Q: The target is a DUF1993 domain-containing protein from Halieaceae.

Target sequence: MSLSFYDATVKPLIATIKNLQRVMKVGQRHITEQSLDEQALLNAQLFHDMFDLRTQIFAVQMLAGHQGALRIAGISPTATGAIESFADVDATLVTLLDDLKRIDAEAYEHRMNEPVQCDLPIGSAHFNTALEHMQQWVMPHTFFHVTTAYNILRHKGVPLGKSDFLGMVNMRLEK

Starting binder: RKRLSEQIVLTEEEKEQLRALFNSRKQSPVDKVILEVIDGNDDEETDSYDPLDISVAASLYLDEIPVQQQ

Folding the sequences together gives this model.
Amino acid sequence: MSLSFYDATVKPLIATIKNLQRVMKVGQRHITEQSLDEQALLNAQLFHDMFDLRTQIFAVQMLAGHQGALRIAGISPTATGAIESFADVDATLVTLLDDLKRIDAEAYEHRMNEPVQCDLPIGSAHFNTALEHMQQWVMPHTFFHVTTAYNILRHKGVPLGKSDFLGMVNMRLEK
Amino acid sequence: RKRLSEQIVLTEEEKEQLRALFNSRKQSPVDKVILEVIDGNDDEETDSYDPLDISVAASLYLDEIPVQQQ
């Protein structure tokens, strides 16, 4: 039994973005409970030459959506505002999830073997197929930024654990 | 060893679009790095960023900007 292109790429992205949404809500609650400076967290970096938290979220939105699954599906992304608060983060992730859920799986499947070219300021990147582009670039790249966002918040003392990062896992624990 | 300003290739129009975008909102640390790079003011600290990371970030911001009719 083969997986569809949608099930192999878009569904995992939706799942991890939902988990990121939960992680960011825990962060938002932590800001309120501890009377923290929201802008300090949004500008926080895990290391001085890595993206700040705001840019991590923006990268997830744009890599998974604008330059990822929505681009391959030929869907125009719904416009979002600048990310200047944790409320803006939540609005951005809700919009991204809604857009991804609108992808027509059959139309998306049709594009699986089309070549993809990404013109980056450092150079032009070429992928032989959209499947390769999604599995080797979009997905691991998105997961990197989701993980880094989690780690920035965790490093700053937000009470996060592995379960927040993984979300609902279809498994059975046996003692 | 090349500077980010030498590796990141953007047209003058793209540079102006990024400047306008970043000046219209609160600037993140990455926004400031991109501004330094496009202005050729990148120092050793700024140039410690991975060129791929900055190239990707610039590309993402350019895709966010609506295309204006001319």
């Amino acid at each position: 039994m083969s997986l569809s292109f949608y099930d192999a790429t878009v569904k995992p992205l939706i799942a991890t973005i939902k988990n990121l949404q939960r992680v960011m809500k825990v962060g938002q609650r932590h800001i309120t409970e501890q009377s923290l400076d929201e802008q300090a967290l949004l500008n926080a970096q895990l290391f001085h030459d890595m993206f700040d938290l705001r840019t991590q979220i923006f990268a997830v939105q744009m890599l998974a959506g604008h330059q990822g699954a929505l681009r391959i599906a030929g869907i125009s992304p719904t416009a979002t505002g600048a990310i200047e608060s944790f409320a803006d983060v939540d609005a951005t992730l809700v919009t991204l999830l809604d857009d991804l859920k609108r992808i027509d799986a059959e139309a998306y499947e049709h594009r699986m073997n089309e070549p993809v070219q990404c013109d980056l300021p450092i150079g032009s990147a070429h992928f032989n197929t959209a499947l390769e582009h999604m599995q080797q670039w979009v997905m691991p790249h998105t997961f990197f930024h989701v993980t880094t966002a989690y780690n920035i918040l965790r490093h700053k003392g937000v009470p996060l654990g592995k379960s927040d990062f993984l979300g609902m896992v279809n498994m059975r624990l046996e003692k | 060893r090349k500077r980010l300003s030498e590796q990141i290739v953007l047209t003058e129009e793209e540079k102006e679009q990024l400047r306008a975008l970043f000046n219209s909102r609160k600037q993140s640390p990455v926004d400031k790095v991109i501004l330094e790079v496009i202005d050729g003011n990148d120092d050793e600290e700024t140039d410690s960023y991975d060129p791929l990371d900055i190239s990707v970030a610039a590309s993402l911001y350019l895709d966010e900007i609506p295309v204006q009719q001319q």

A: All structures and binding effects here are computed, and none is measured.

Q: Is the binder's L10F variant predicted to bind the target more strongly?

A: No, it appears to bind more weakly. In this binder loop, leucine and phenylalanine both rest against target P121, so the ring finds no new partner. Binder I8 reaches that proline, but S55 leaves it and other contacts are lost farther away. The extra bulk may disturb the fit.

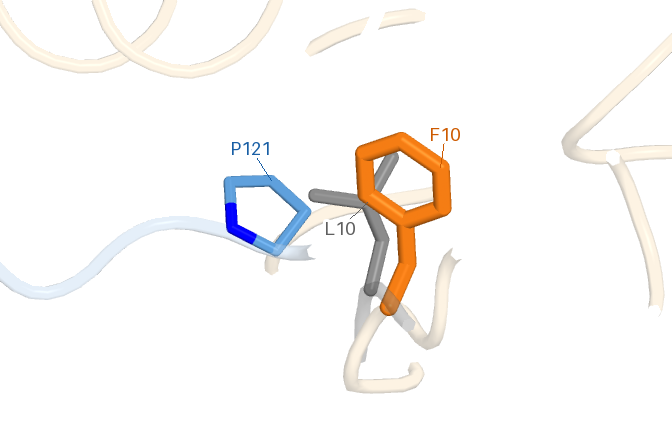
L10F beside target P121, with the old side chain gray, the new one orange and target residues blue. Throughout, dashed lines are the polar contacts of just the one model drawn; a bond that most other predictions lack is treated as absent in the text.

Q: In which direction does P29K shift predicted affinity?

A: Downward; affinity likely drops. The proline, in the binder's second helix, nestles against target N43, Q45 and D52. Lysine trades this for hydrogen bonds to target Q45 and the backbone of H48, which probably cannot make up for a compact, rigid ring.

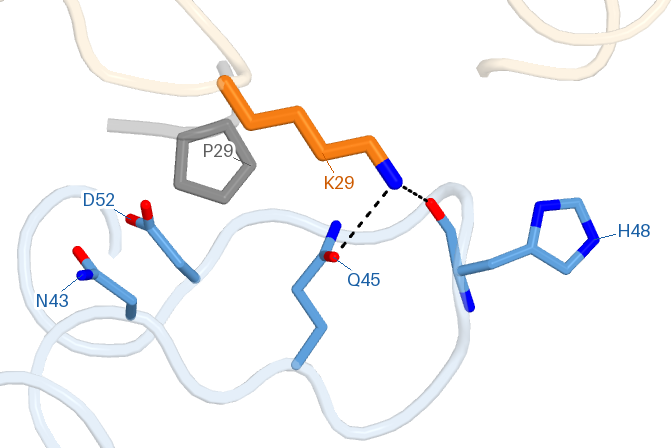
P29K with target N43, Q45, H48 and D52.

Q: Should I expect S28D to leave binding intact, or change it?

A: Expect a large change for the worse. This loop serine hydrogen-bonds to target T55. Aspartate keeps that bond and adds one to the backbone of target D52, but brings its negative charge close to that residue's own. Repulsion is the likely cost, and binder P29 also loses touch with target N43 and D52.

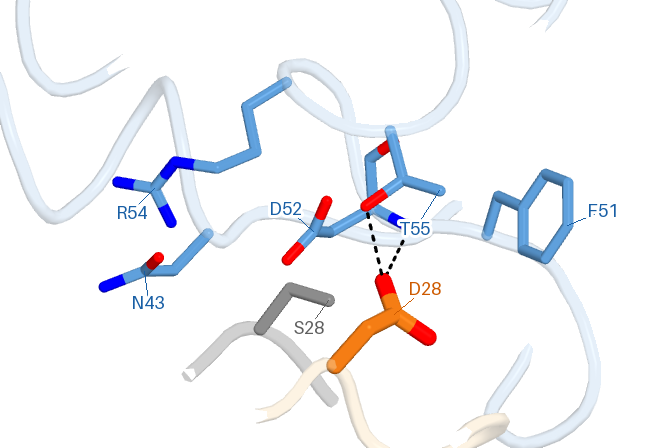
S28D with target D52, R54 and T55.

Q: Would K26N bind less well than the running best?

A: No, it is predicted to bind about as well. The loop lysine lies against target E84 and hydrogen-bonds to it through its backbone, while asparagine only grazes it. That contact seems to matter little, and the starting design stays.

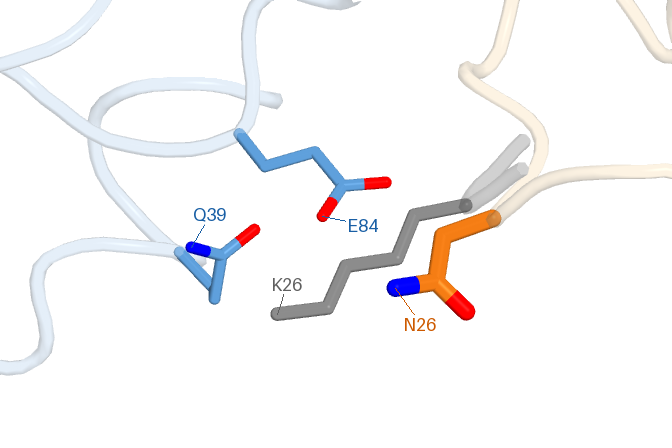
K26N with target Q39 and E84.

Q: Is S55H predicted to bind more strongly?

A: No, it appears to bind far more weakly. In the binder's fourth helix, serine fits against target P121 and I122 and hydrogen-bonds to the I122 backbone. Histidine keeps only the packing on I122. Binder V9 also loses its backbone bond to target P121, and binder L52 leaves target W137, suggesting that the ring pries this region apart.

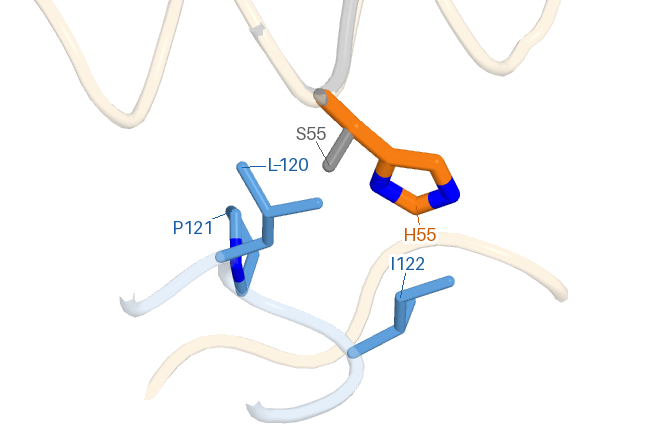
S55H with target L120, P121 and I122.

Q: Which way does S48N move predicted affinity?

A: Downward. The serine, in the binder's third helix, sits against target D49, whereas asparagine only brushes target H48 and D49. The smaller side chain apparently suits this close approach better.

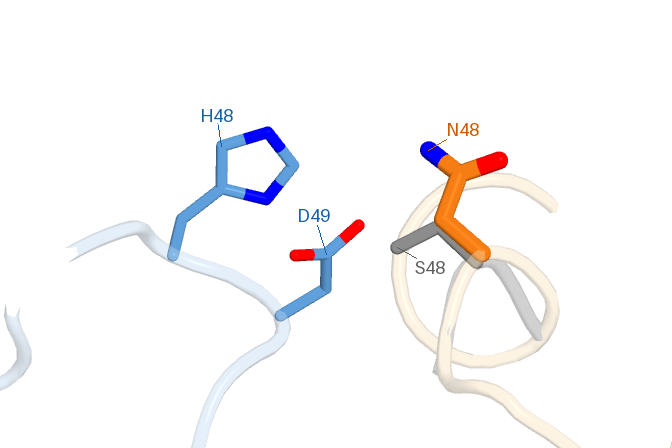
S48N with target H48 and D49.

Q: Should I expect Y49T to preserve binding or alter it?

A: Expect it to be much worse. This loop tyrosine lies on target D49 and M50 and hydrogen-bonds to Q45 and the H48 backbone. With threonine, the prediction settles on no reliable binding arrangement. A short side chain presumably cannot supply both the ring's broad surface and the reach of its hydroxyl.

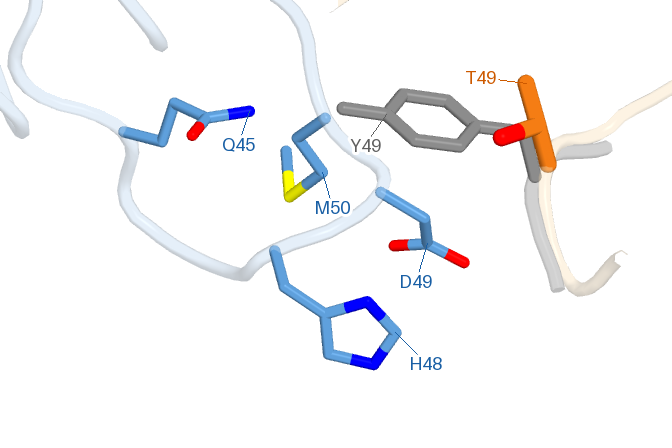
Y49T with target Q45, H48, D49 and M50.

Q: Would D63S bind less well than the running best?

A: No, about as well, by prediction. Both side chains hydrogen-bond from the fourth helix to target Q67. Aspartate's packing there disappears, as does binder S59's bond to Q67, at little apparent cost. The negative charge seems dispensable, though the mutation is not kept.

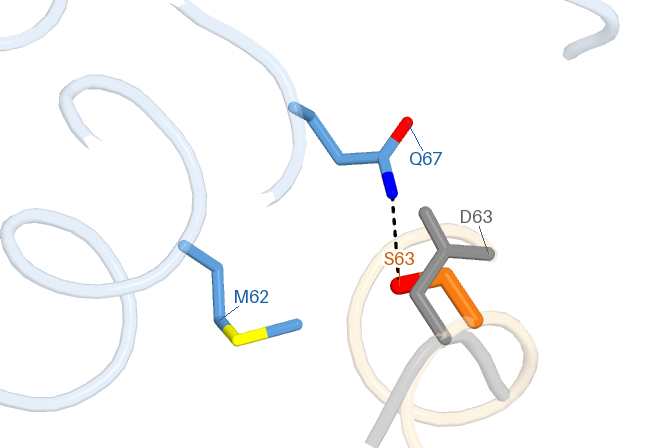
D63S with target M62 and Q67.

Q: Is D63Y predicted to bind more strongly?

A: No, it appears weaker. Tyrosine leans on target H66 and Q67 but lacks the hydrogen bond to Q67 that aspartate and serine share. That bond may be worth more here than added surface.

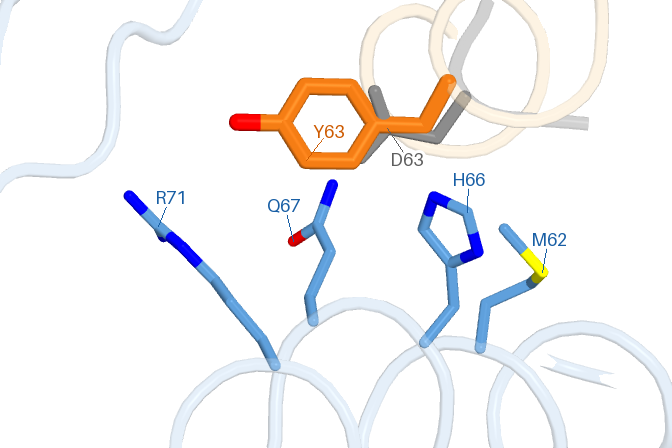
D63Y with target M62, H66, Q67 and R71.

Q: In which direction does A57L shift predicted affinity?

A: Upward; affinity likely rises. Alanine, in the fourth helix, reaches only target F51. Leucine extends to T55 and F58 as well, and binder V56 gains contact with target L120. It probably fills spare hydrophobic space by the aromatic rings. A57L becomes the running best.

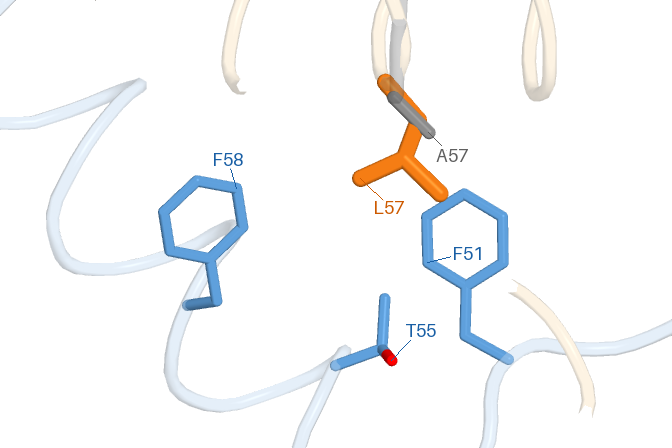
A57L with target F51, T55 and F58.

Q: Should I expect L57N to leave that design's binding intact?

A: No, expect a sharp decline. Leucine's fit against target F51, T55 and F58 gives way to a complex that cannot be modelled with confidence. Asparagine is similar in size but polar, and burying an amide beside those rings probably costs it its bonds to water with little in return.

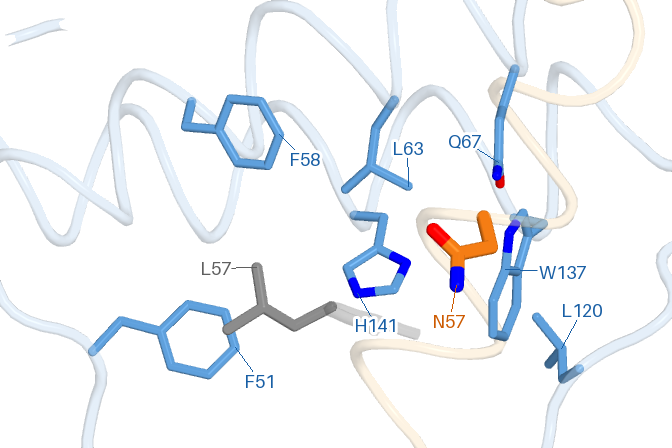
L57N laid onto the earlier design's pose, with target residues including F51 and F58.

Q: Would L57M bind less well than the running best?

A: Yes, less well, according to the prediction. Methionine touches target F51, T55 and F58 just as leucine does, so those contacts do not explain the drop. Binder R25 and K26 lose contact with target A82 and E84, but leucine's branched, less flexible shape may simply fit better. Leucine stays.

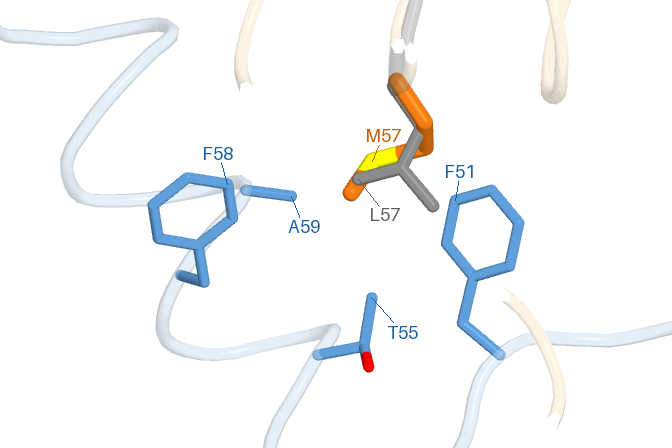
L57M with target F51, T55, F58 and A59.

Q: Is E64W predicted to bind more strongly?

A: Yes, it appears stronger. Glutamate, in the fourth helix, touches only target F58. Tryptophan spreads over F58, M62, G81 and A82 and hydrogen-bonds to T80. Binder V67 and Q68 also engage target A79 and T80, while binder R25 and K26 let go of target A82 and E84. The broad ring seems well suited to this largely nonpolar patch, and the running best now carries A57L/E64W.

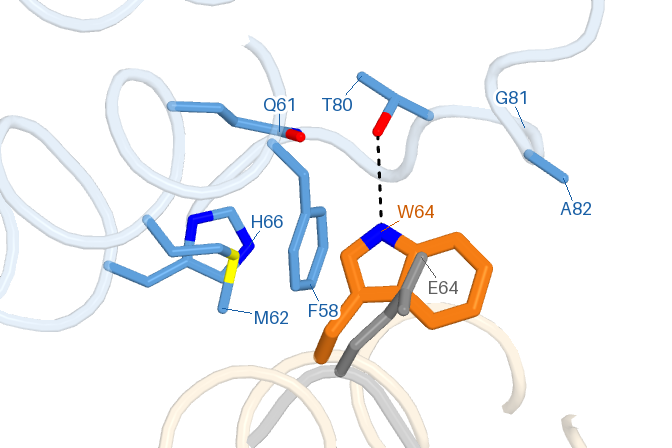
E64W with target F58, M62, T80, G81 and A82.

Q: Which way does V30N move predicted affinity?

A: Neither way; it is likely unchanged. Valine, in the second helix, rests on target F51. Asparagine keeps that contact and adds hydrogen bonds to target D52 and T55, while binder P29 and D63 lose some packing. The new bonds may only repay those losses and the cost of shedding water, so valine remains.

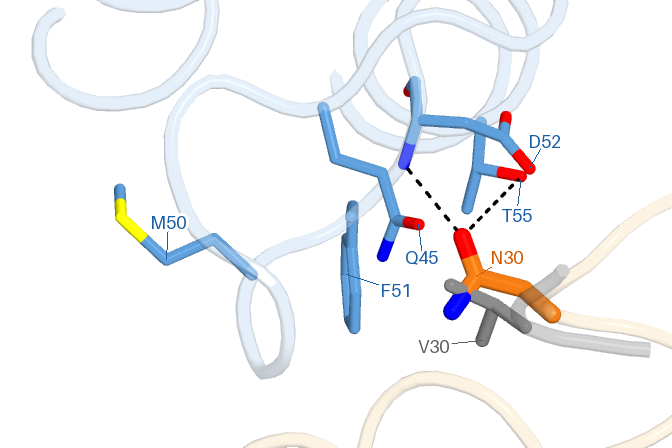
V30N with target F51, D52 and T55.

Q: Should I expect K26E to leave binding intact, or change it?

A: Expect it to stay intact. In the running best, this lysine only skims target R54, and glutamate only skims target E84. Reversing the charge probably matters little so far out on the rim. Lysine is retained.

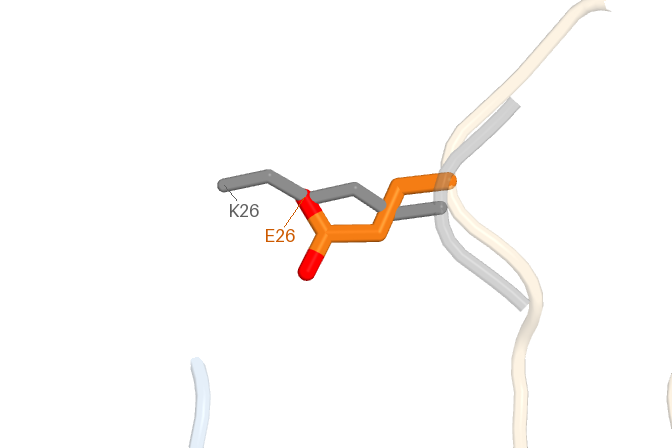
K26E, with no target residue close enough to be drawn.

Q: Would W64Q bind less well than the running best?

A: Yes, the prediction is weaker. Glutamine still touches target F58 and M62 but loses G81, A82 and the hydrogen bond to T80. It is uncharged like tryptophan, which suggests that the ring's reach matters beyond the removal of glutamate's charge. Tryptophan stays.

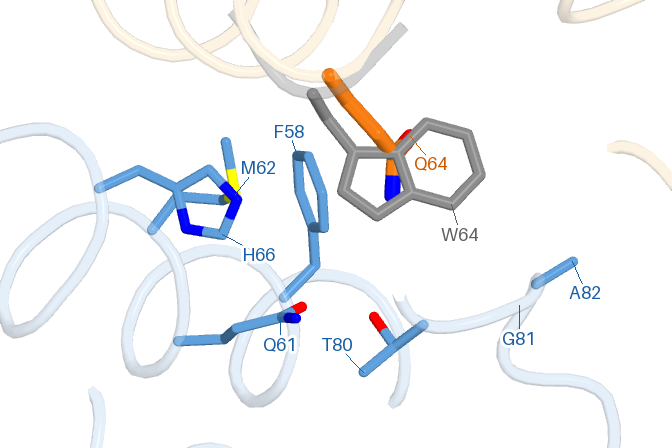
W64Q with target F58, M62, T80, G81 and A82.

Q: Is I8L predicted to bind more strongly?

A: No, it appears comparable. Either side chain rests on target P121 from the binder's loop, so the exact branching seems unimportant. The mutation is not kept.

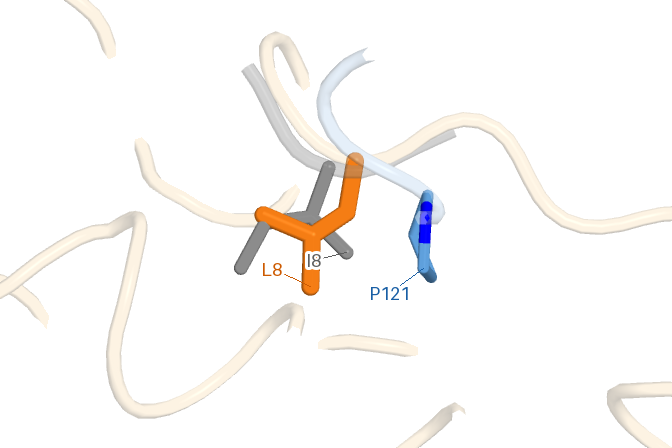
I8L beside target P121.

Q: Which design comes out best overall?

A: The A57L/E64W design, which has a confidently modelled interface and is predicted to bind far better than the start.

Final binder: RKRLSEQIVLTEEEKEQLRALFNSRKQSPVDKVILEVIDGNDDEETDSYDPLDISVLASLYLDWIPVQQQ

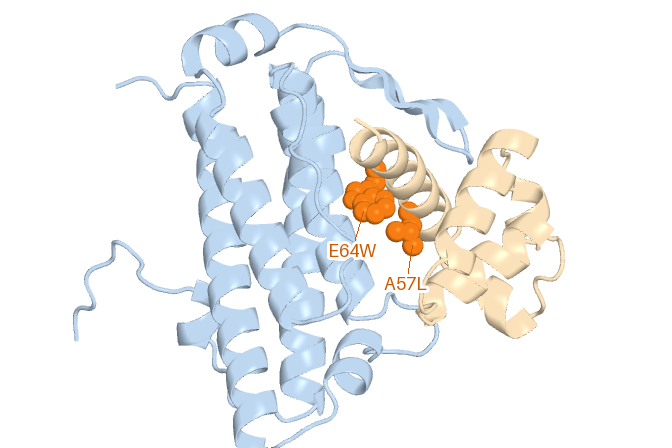
The whole final complex, with the target pale blue, the binder pale orange and the side chains that differ from the start as orange spheres.

Q: What does this target want from a binder?

A: The predictions favor hydrophobic coverage around target F51 and F58, delivered by the binder's fourth helix. Binder position 57 does best with leucine among the residues tried, and position 64 with tryptophan, which reaches on to target M62 and the T80 to A82 loop. Binder L52, V56, L60 and Y61 extend this face in the model, though no round tests them.

Around that core, they favor binder Y49 for its ring and hydrogen bonds, compact P29, leucine over phenylalanine at 10, and small serines at 28, 48 and 55. Binder position 63 suits a short polar side chain that can bond to target Q67. Positions 8, 26 and 30 tolerate the substitutions tried, without predicted gain.

The changes to avoid most, by these predictions, are a negative charge at binder 28 beside target D52, bulk at 55 against target P121 and I122, a short side chain at 49, and a polar one at 57.